Biochemist: The target is the YpoC-like domain-containing protein from Anoxybacillus, and the binder is a nanobody. Residues are numbered sequentially along each chain.
Target sequence: MIVPKTFQHPLFFSADFIDTHTFQPFPMMMKHVPFYYDITQKEEPWQQKECALPAIFQLWEEEKRELAPLFAARQANKAKEGIVRGISYFLCALHWLNERAVSNVYEWEKEVQSLPLRPLNVVDRLSFIFVRPTLHHSFVQLDELFTELMKLFYKQMAQQKRD
Starting binder sequence: DVQLQESGGGLVQAGGSLRLSCAASGSISSFLQAGWWRQAPGKEREFVARIWKSGSTYLADSVKGRFTISIDSAENTLALQMNRLKPEDTAVYYCFAQNSSAYWGQGTQVTVSS

A model of the two together, with the target as the first chain:
Amino acid sequence: MIVPKTFQHPLFFSADFIDTHTFQPFPMMMKHVPFYYDITQKEEPWQQKECALPAIFQLWEEEKRELAPLFAARQANKAKEGIVRGISYFLCALHWLNERAVSNVYEWEKEVQSLPLRPLNVVDRLSFIFVRPTLHHSFVQLDELFTELMKLFYKQMAQQKRD
Amino acid sequence: DVQLQESGGGLVQAGGSLRLSCAASGSISSFLQAGWWRQAPGKEREFVARIWKSGSTYLADSVKGRFTISIDSAENTLALQMNRLKPEDTAVYYCFAQNSSAYWGQGTQVTVSS
């Protein structure tokens, strides 16, 4: 898989090509390749947000269960990959809540600022996490961002419910 | 581990119908999602249809209006009803189911003659 220039942020990718020999259906490729569905345009989970966002929220819960012990044991140096996965999950879920794919991770701030549905001050809060991903505060803040995103999601689902 | 086994493939004339079934060794209603993928010769495996645990379904644009996906809880099977088949539907069809892990069937050949 060739990584488009708009996705070549060094936090997520160290090369412009990723070997994707093993294929797995949504959401499993997200664990291995950040923004896989957004880059490949496969399965179109942003058109299935009612079921796709809960799947991402579950991925974050699984990641939290792995990350919390690392911080408790003062092994924050081992948390970077999990936090980076969590950031990619959050950006995907945030865009998909707005029914569109992530299209630019290199200039993610502009993308996120344009989204109608988003957590308060999300750009500033997420920017801190990008710079200091292994701080315990960054983990706590990322989890708070997910909680706020979940509240936005379920509020929207309740307002759009018919019958 | 869950084992998945497809059946119902075969040769059919264009415009015809086939019904694929996928039998599961575990409760198929307990998965987050289940569905069908297909692979034509020389092409990558492509999405056909899924059914979420909630019962919501999503079909690829190429098969919307012609294919229907369902779960029969009494038989513990996933089904794909394929109507108005076209030669471009010719492929090996794979059943999948996913919880914390993804499981695949071994595939069944569907051939649509012009």
């Amino acid at each position: 898989m060739i990584v488009p220039k708009t996705f070549q942020h060094p936090l997520f990718f160290s090369a412009d090509f990723i070997d994707t020999h093993t294929f797995q259906p949504f959401p499993m490729m997200m664990k291995h390749v950040p923004f896989y569905y957004d880059i490949t345009q496969k399965e179109e989970p942003w058109q299935q947000k009612e079921c796709a966002l809960p799947a991402i929220f579950q991925l974050w819960e699984e990641e939290k269960r792995e990350l919390a012990p690392l911080f408790a044991a003062r092994q924050a140096n081992k948390a970077k990959e999990g936090i980076v996965r969590g950031i990619s999950y959050f950006l995907c879920a945030l865009h998909w809540l707005n029914e569109r794919a992530v299209s630019n991770v290199y200039e993610w701030e502009k993308e996120v600022q344009s989204l109608p549905l988003r957590p308060l001050n999300v750009v500033d809060r997420l920017s801190f996490i990008f710079v200091r991903p292994t701080l315990h505060h960054s983990f706590v803040q990322l989890d708070e961002l997910f909680t706020e995103l979940m509240k936005l999601f379920y509020k929207q689902m309740a307002q759009q419910k018919r019958d | 581990d869950v084992q998945l086994q497809e059946s119902g493939g075969g040769l059919v004339q264009a415009g015809g119908s086939l019904r694929l079934s996928c039998a599961a060794s575990g409760s198929i209603s307990s998965f987050l999602q289940a569905g069908w993928w297909r692979q034509a010769p020389g092409k990558e495996r492509e999405f056909v249809a899924r059914i979420w645990k909630s019962g919501s379904t999503y079909l690829a644009d190429s098969v919307k209006g012609r294919f229907t996906i369902s779960i029969d809880s009494a038989e513990n099977t996933l089904a794909l009803q394929m109507n108005r088949l076209k030669p471009e539907d010719t492929a090996v069809y794979y059943c999948f189911a996913q919880n914390s892990s993804a499981y695949w069937g071994q595939g069944t050949q569907v051939t649509v003659s012009s």
All the structures and every gain, loss or tie we discuss are computational estimates, not measurements.

Biochemist: Evaluate the effect of S54N on the affinity of the binder for the target. S54 is in CDR2 and only grazes the target's C51.

Structural biologist: Predicted affinity increases, so N54 is carried forward. In the model, N54 hydrogen-bonds to the target's E50. The likely reason is that asparagine's longer polar side chain can reach an acidic residue that serine leaves alone.

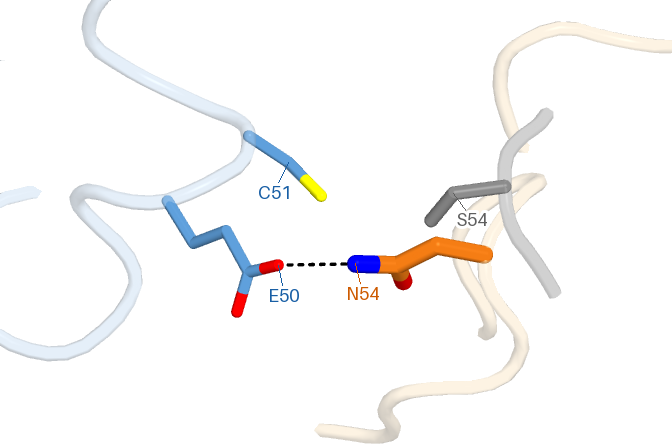
Close-up of S54N, with the old side chain in gray, the new one in orange and the target's E50 and C51 in blue. Only one of the repeated predictions is pictured each time, with dashes for its possible hydrogen bonds; the description keeps to bonds found in a majority of the models.

Biochemist: If we make Y58N, do we lose affinity? Y58, also in CDR2, hydrogen-bonds to the target's E44 and lies against its Q48.

Structural biologist: Yes, predicted affinity falls sharply, and Y58 stays. The model finds no reliable placement for this variant, so its new contacts can't be read. Asparagine is polar but much smaller than tyrosine and has no ring, so the loss of aromatic surface probably matters.

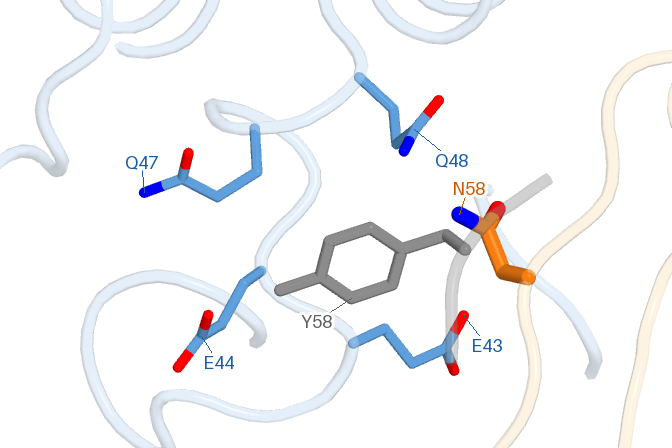
Close-up of Y58N with the target's E43, E44, Q47 and Q48.

Biochemist: Could S56L give the binder a tighter hold on the target? S56 is another CDR2 residue with only a slight contact, again with the target's C51.

Structural biologist: No, the predicted hold stays similar, and S56 is kept. L56 makes only light contact with the target's E50 and C51. The added greasy bulk seems to find little to press against, which would explain a neutral result.

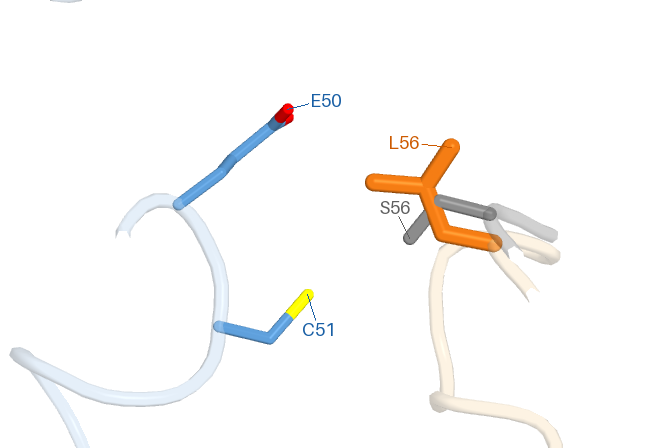
Close-up of S56L with the target's E50 and C51.

Biochemist: Is the L32F/Y58F variant a stronger binder than the running best? L32, in CDR1, has no steady contact with the target. Y58 has the E44 hydrogen bond and the Q48 contact we just discussed.

Structural biologist: Yes, it is predicted to be stronger, and both mutations are carried forward. F32 now lightly touches the target's C51 and A55. F58 gives up the hydrogen bond but lies against the target's E44, Q47 and Q48. More aromatic contact may be what helps, but the two mutations came together, so neither can claim the gain.

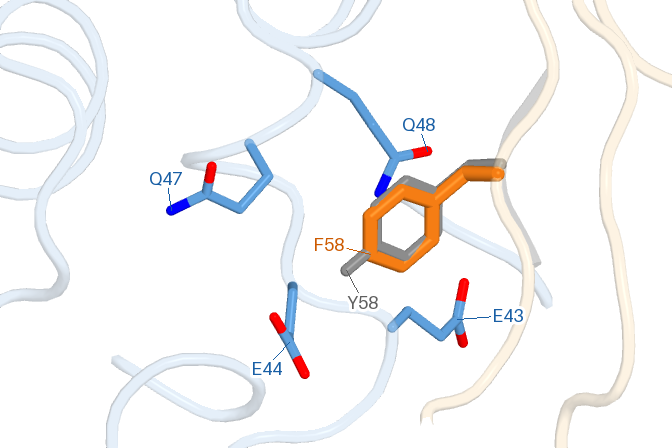
Close-up of Y58F with the target's E43, E44, Q47 and Q48.

Biochemist: Is R50E an upgrade? R50, in CDR2, forms a salt bridge with the target's E43 and a hydrogen bond to its Q48.

Structural biologist: No, it is a severe downgrade by prediction, and R50 stays. The model can't place this variant dependably. Charge offers a simple explanation: the mutation puts a negative side chain where a positive one was paired with an acidic residue, so attraction would become repulsion.

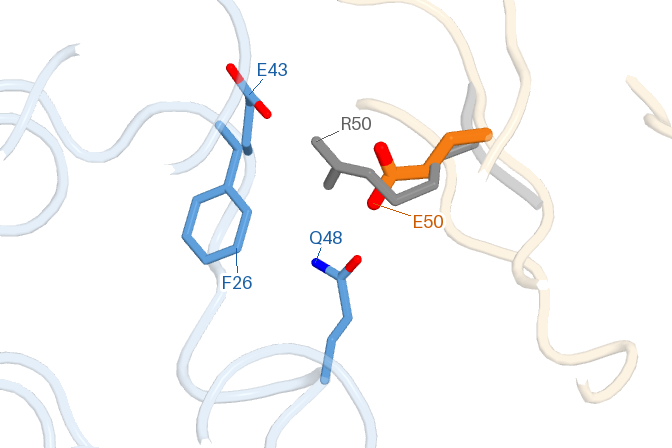
Close-up of R50E, laid onto the earlier design's pose, with the target's F26, E43 and Q48.

Biochemist: Is the F58I variant predicted to strengthen or weaken binding to the target? F58 lies against the target's E44, Q47 and Q48.

Structural biologist: It is predicted to weaken it greatly, so F58 stays. I58 still touches the target's E43, E44 and Q48, and the backbone of the binder's T57 gains a hydrogen bond to Q48. But contact with Q47 is gone, and so is the salt bridge between the binder's own E44 and the target's K42. Isoleucine is greasy but not aromatic, which suggests that this spot needs a ring and not just any hydrophobic side chain.

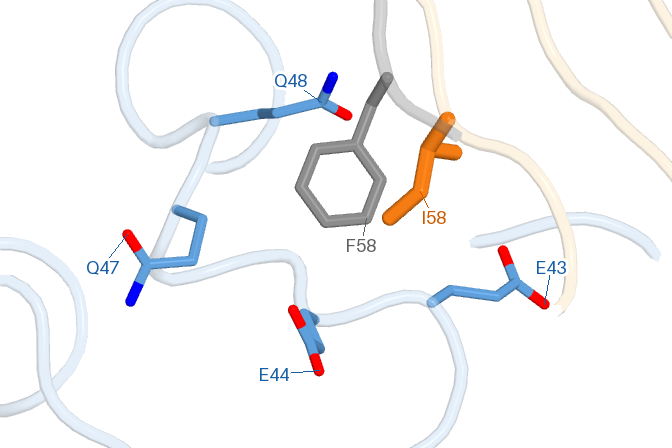
Close-up of F58I with the target's E43, E44, Q47 and Q48.

Biochemist: Evaluate the effect of R50K on the affinity of the binder for the target. This one keeps the positive charge at the position that pairs with the target's E43 and hydrogen-bonds to its Q48.

Structural biologist: Predicted affinity decreases, and by a lot, so arginine stays. K50 keeps the salt bridge with E43 but loses the hydrogen bond to Q48. The whole pose shifts, and the salt bridge from the binder's E44 to the target's K42 disappears. Lysine has fewer hydrogen-bonding groups than arginine, so it may be unable to serve both partners at once.

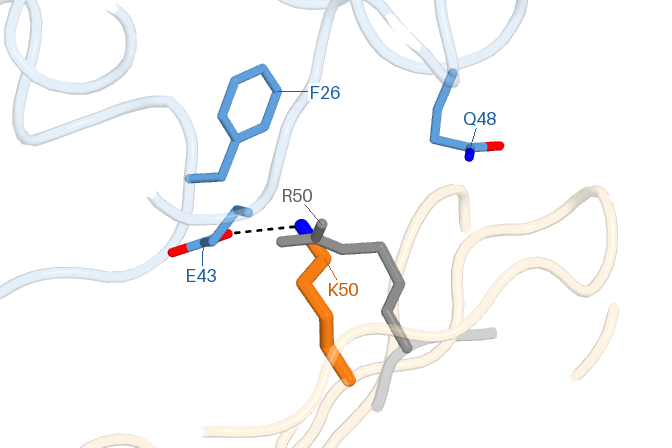
Close-up of R50K with the target's F26, E43 and Q48.

Biochemist: If we make F32G/R50L, do we lose affinity? F32 has its light contact with the target's C51 and A55, and R50 has its bonds to E43 and Q48.

Structural biologist: Yes, predicted affinity falls steeply, and neither mutation is kept. There is no dependable pose to read. Leucine can't form a salt bridge with E43, and glycine removes the ring at 32. Either could contribute, and this variant can't separate them.

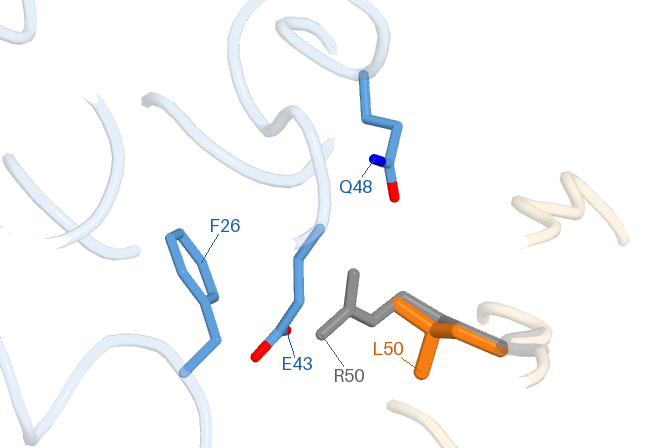
Close-up of R50L, laid onto the earlier design's pose, with the target's F26, E43 and Q48.

Biochemist: Could F32W/W52S give the binder a tighter hold on the target? F32 is as before. W52, in CDR2, lies against the target's F26, Q48 and C51 and hydrogen-bonds to Q48.

Structural biologist: No, a much looser hold is predicted, and both original residues stay. Again the model settles on no trustworthy interface. Serine is far too small to replace tryptophan's broad contact, so W52S is a plausible culprit, though F32W changed at the same time.

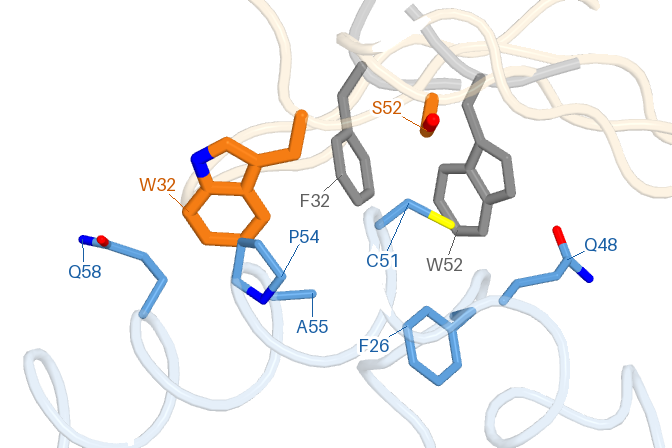
Close-up of F32W/W52S with the target's F26, Q48, C51, P54, A55 and Q58.

Biochemist: Is the F58R variant a stronger binder than the running best? F58 rests on the target's E44, Q47 and Q48, and two acidic residues, E43 and E44, are close by.

Structural biologist: No, it is predicted to be far weaker, and F58 stays. Yet R58 does form a salt bridge with the target's E44 and a hydrogen bond to the backbone of E43. Against that, R50 loses its hydrogen bond to Q48, and the binder's E44 loses its salt bridge with K42. The new charge pairing apparently doesn't make up for the lost ring and the disturbed neighbors, but the contacts alone don't account for so large a drop.

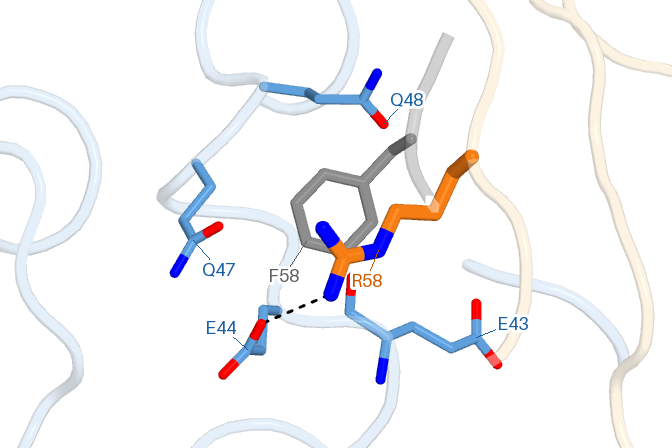
Close-up of F58R with the target's E43, E44, Q47 and Q48.

Biochemist: Is Q33G an upgrade? Q33, in CDR1, uses its side chain to hydrogen-bond to the backbone of the target's F26.

Structural biologist: No, it is a large downgrade by prediction, and Q33 stays. G33 has no steady contact with the target, and the pose shifts. R50 and W52 both lose their hydrogen bonds to Q48. Glycine has no side chain to hold F26, so losing that anchor probably lets the rest move.

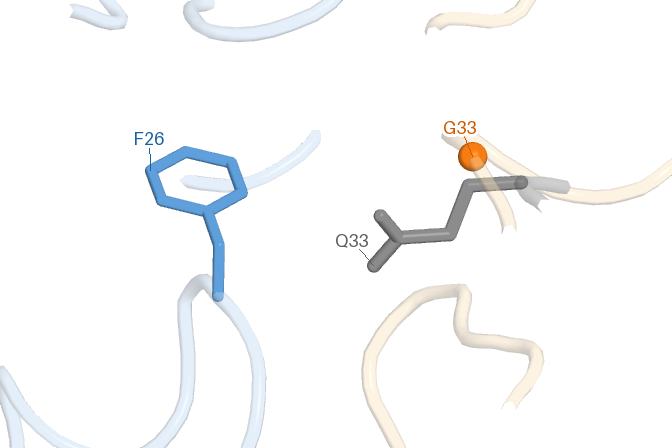
Close-up of Q33G with the target's F26.

Biochemist: Is the R50K/F96L variant predicted to strengthen or weaken binding to the target? R50 has its bonds to E43 and Q48, while F96, in CDR3, lies against the target's P25.

Structural biologist: Neither; predicted binding stays about the same, so the running best is unchanged. K50 keeps the salt bridge with E43, L96 still rests on P25, and F32 now lies against the target's F26 and A55. Since R50K alone was predicted to be very costly, F96L seems to offset much of that cost. Why it does so isn't clear from the contacts.

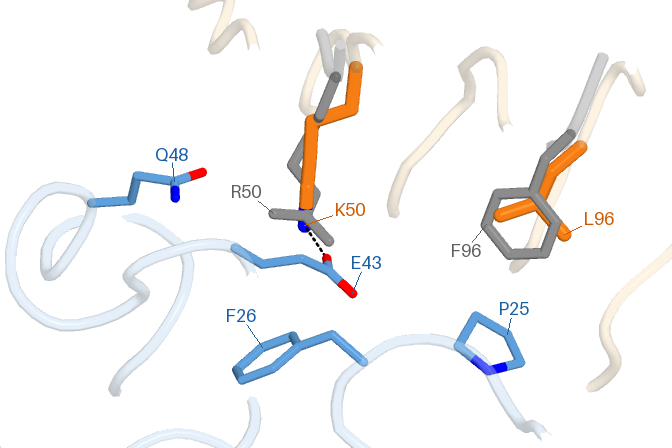
Close-up of R50K/F96L with the target's P25, F26, E43 and Q48.

Biochemist: Evaluate the effect of F96L, on its own, on the affinity of the binder for the target. R50 stays, and F96 has its contact with P25.

Structural biologist: Predicted affinity increases, and L96 is carried forward. L96 still touches P25, so the direct contact hardly changes. The differences are nearby: F32 lies against the target's F26 and A55, and the side chain of Q98 hydrogen-bonds to the backbone of F26. Perhaps the smaller leucine gives its neighbors room to settle.

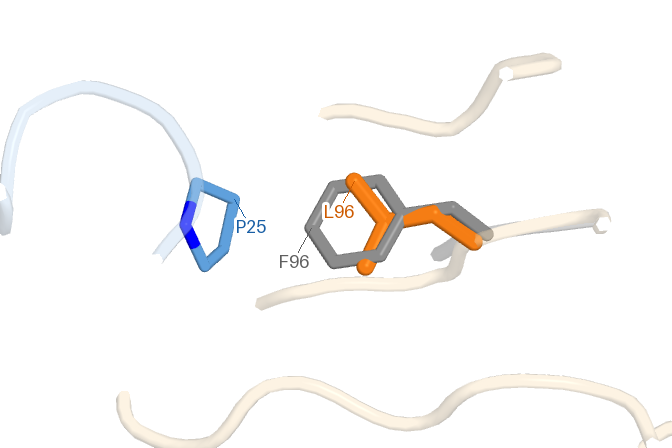
Close-up of F96L with the target's P25.

Biochemist: If we make N54L, do we lose affinity? In the running best, N54 has only slight contact with the target's E50 and C51.

Structural biologist: Yes, predicted affinity falls, though not as drastically as in the worst variants, and N54 stays. L54 has no steady contact with the target. Leucine can't hydrogen-bond through its side chain, so it is a poor match for the acidic E50.

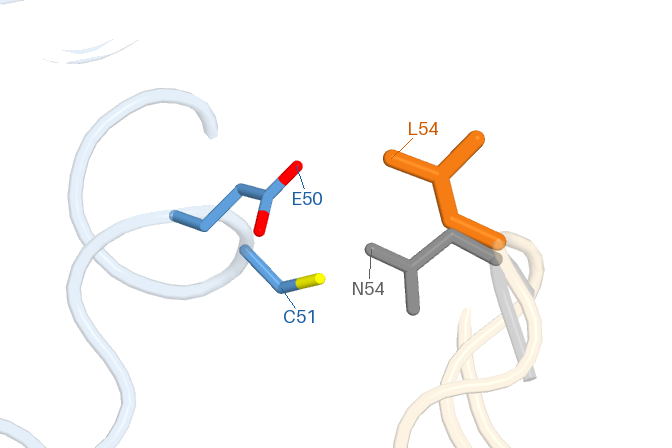
Close-up of N54L with the target's E50 and C51.

Biochemist: Could F58Y/L96F give the binder a tighter hold on the target? Both positions would return to their starting residues. F58 lies against E44, Q47 and Q48, and L96 against P25.

Structural biologist: No, a far looser hold is predicted, and F58 and L96 stay. Y58 gains hydrogen bonds to the target's E44 and Q47, and F96 still touches P25, but Q98 loses its hydrogen bond to F26. That loss may contribute. The two mutations can't be separated here, so this doesn't show that tyrosine alone is harmful.

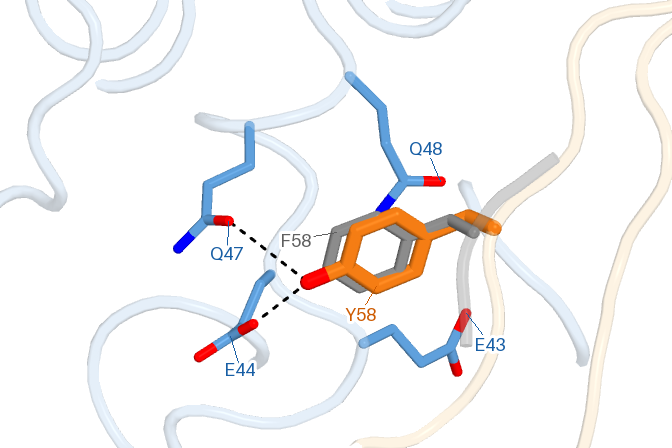
Close-up of F58Y with the target's E43, E44, Q47 and Q48.

Biochemist: Is the Q98M variant a stronger binder than the running best? Q98, in CDR3, touches P25 and hydrogen-bonds to the backbone of F26.

Structural biologist: No, it is predicted to be equivalent, and Q98 is kept. M98 gives up the hydrogen bond but touches the target's M28 as well as P25. Greasy contact probably replaces what the polar bond supplied.

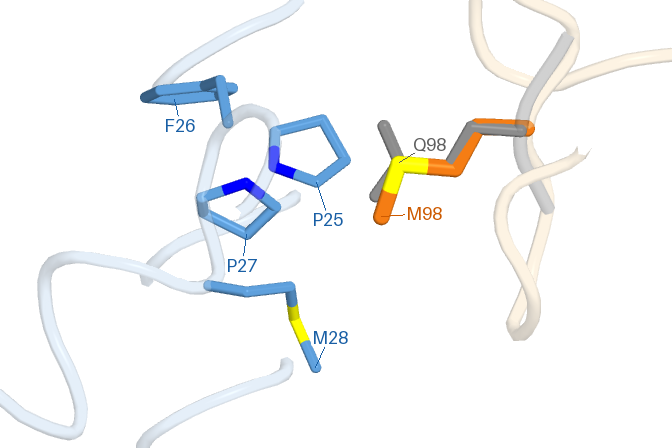
Close-up of Q98M with the target's P25, F26, P27 and M28.

Biochemist: Which design comes out on top overall?

Structural biologist: The one carrying L32F/S54N/Y58F/F96L, predicted to bind far better than the starting design.
Final binder sequence: DVQLQESGGGLVQAGGSLRLSCAASGSISSFFQAGWWRQAPGKEREFVARIWKNGSTFLADSVKGRFTISIDSAENTLALQMNRLKPEDTAVYYCLAQNSSAYWGQGTQVTVSS

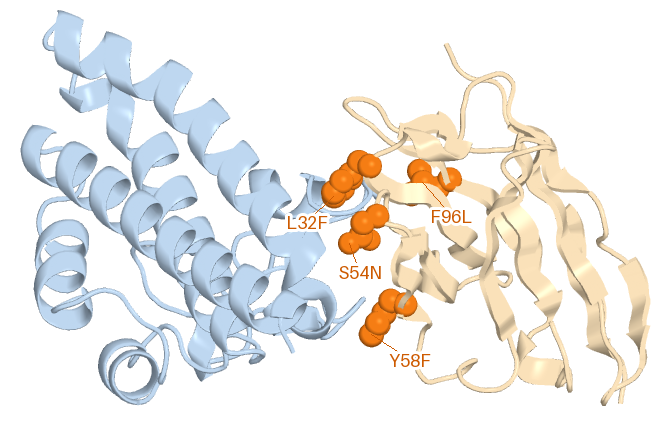
The whole final complex, with the target in pale blue, the binder in pale orange and the side chains that differ from the start as orange spheres.

Biochemist: So what does this target want from a binder?

Structural biologist: The predictions favor arginine at 50, facing the target's acidic E43. Glutamate there is very costly, and lysine is tolerated only alongside L96. Leucine failed too, but together with F32G. At 58 they favor an aromatic ring against E44, Q47 and Q48: asparagine, isoleucine and arginine all do badly, even though arginine finds a salt bridge. Phenylalanine's edge over tyrosine is less certain, because each swap between them came with another mutation.

Biochemist: And the rest of the surface?

Structural biologist: Q33 should keep a side chain that can hydrogen-bond to the backbone of F26. At 54, a polar asparagine near E50 is favored over serine or leucine. At 96, leucine is favored over phenylalanine beside P25. W52 looks valuable for its broad contact, and F32 looks helpful, but both were only tested in combinations. Positions 56 and 98 are more forgiving: leucine at 56 and methionine at 98 change little. What to avoid, then, is negative charge at 50, loss of the ring at 58, and loss of the side chain at 33.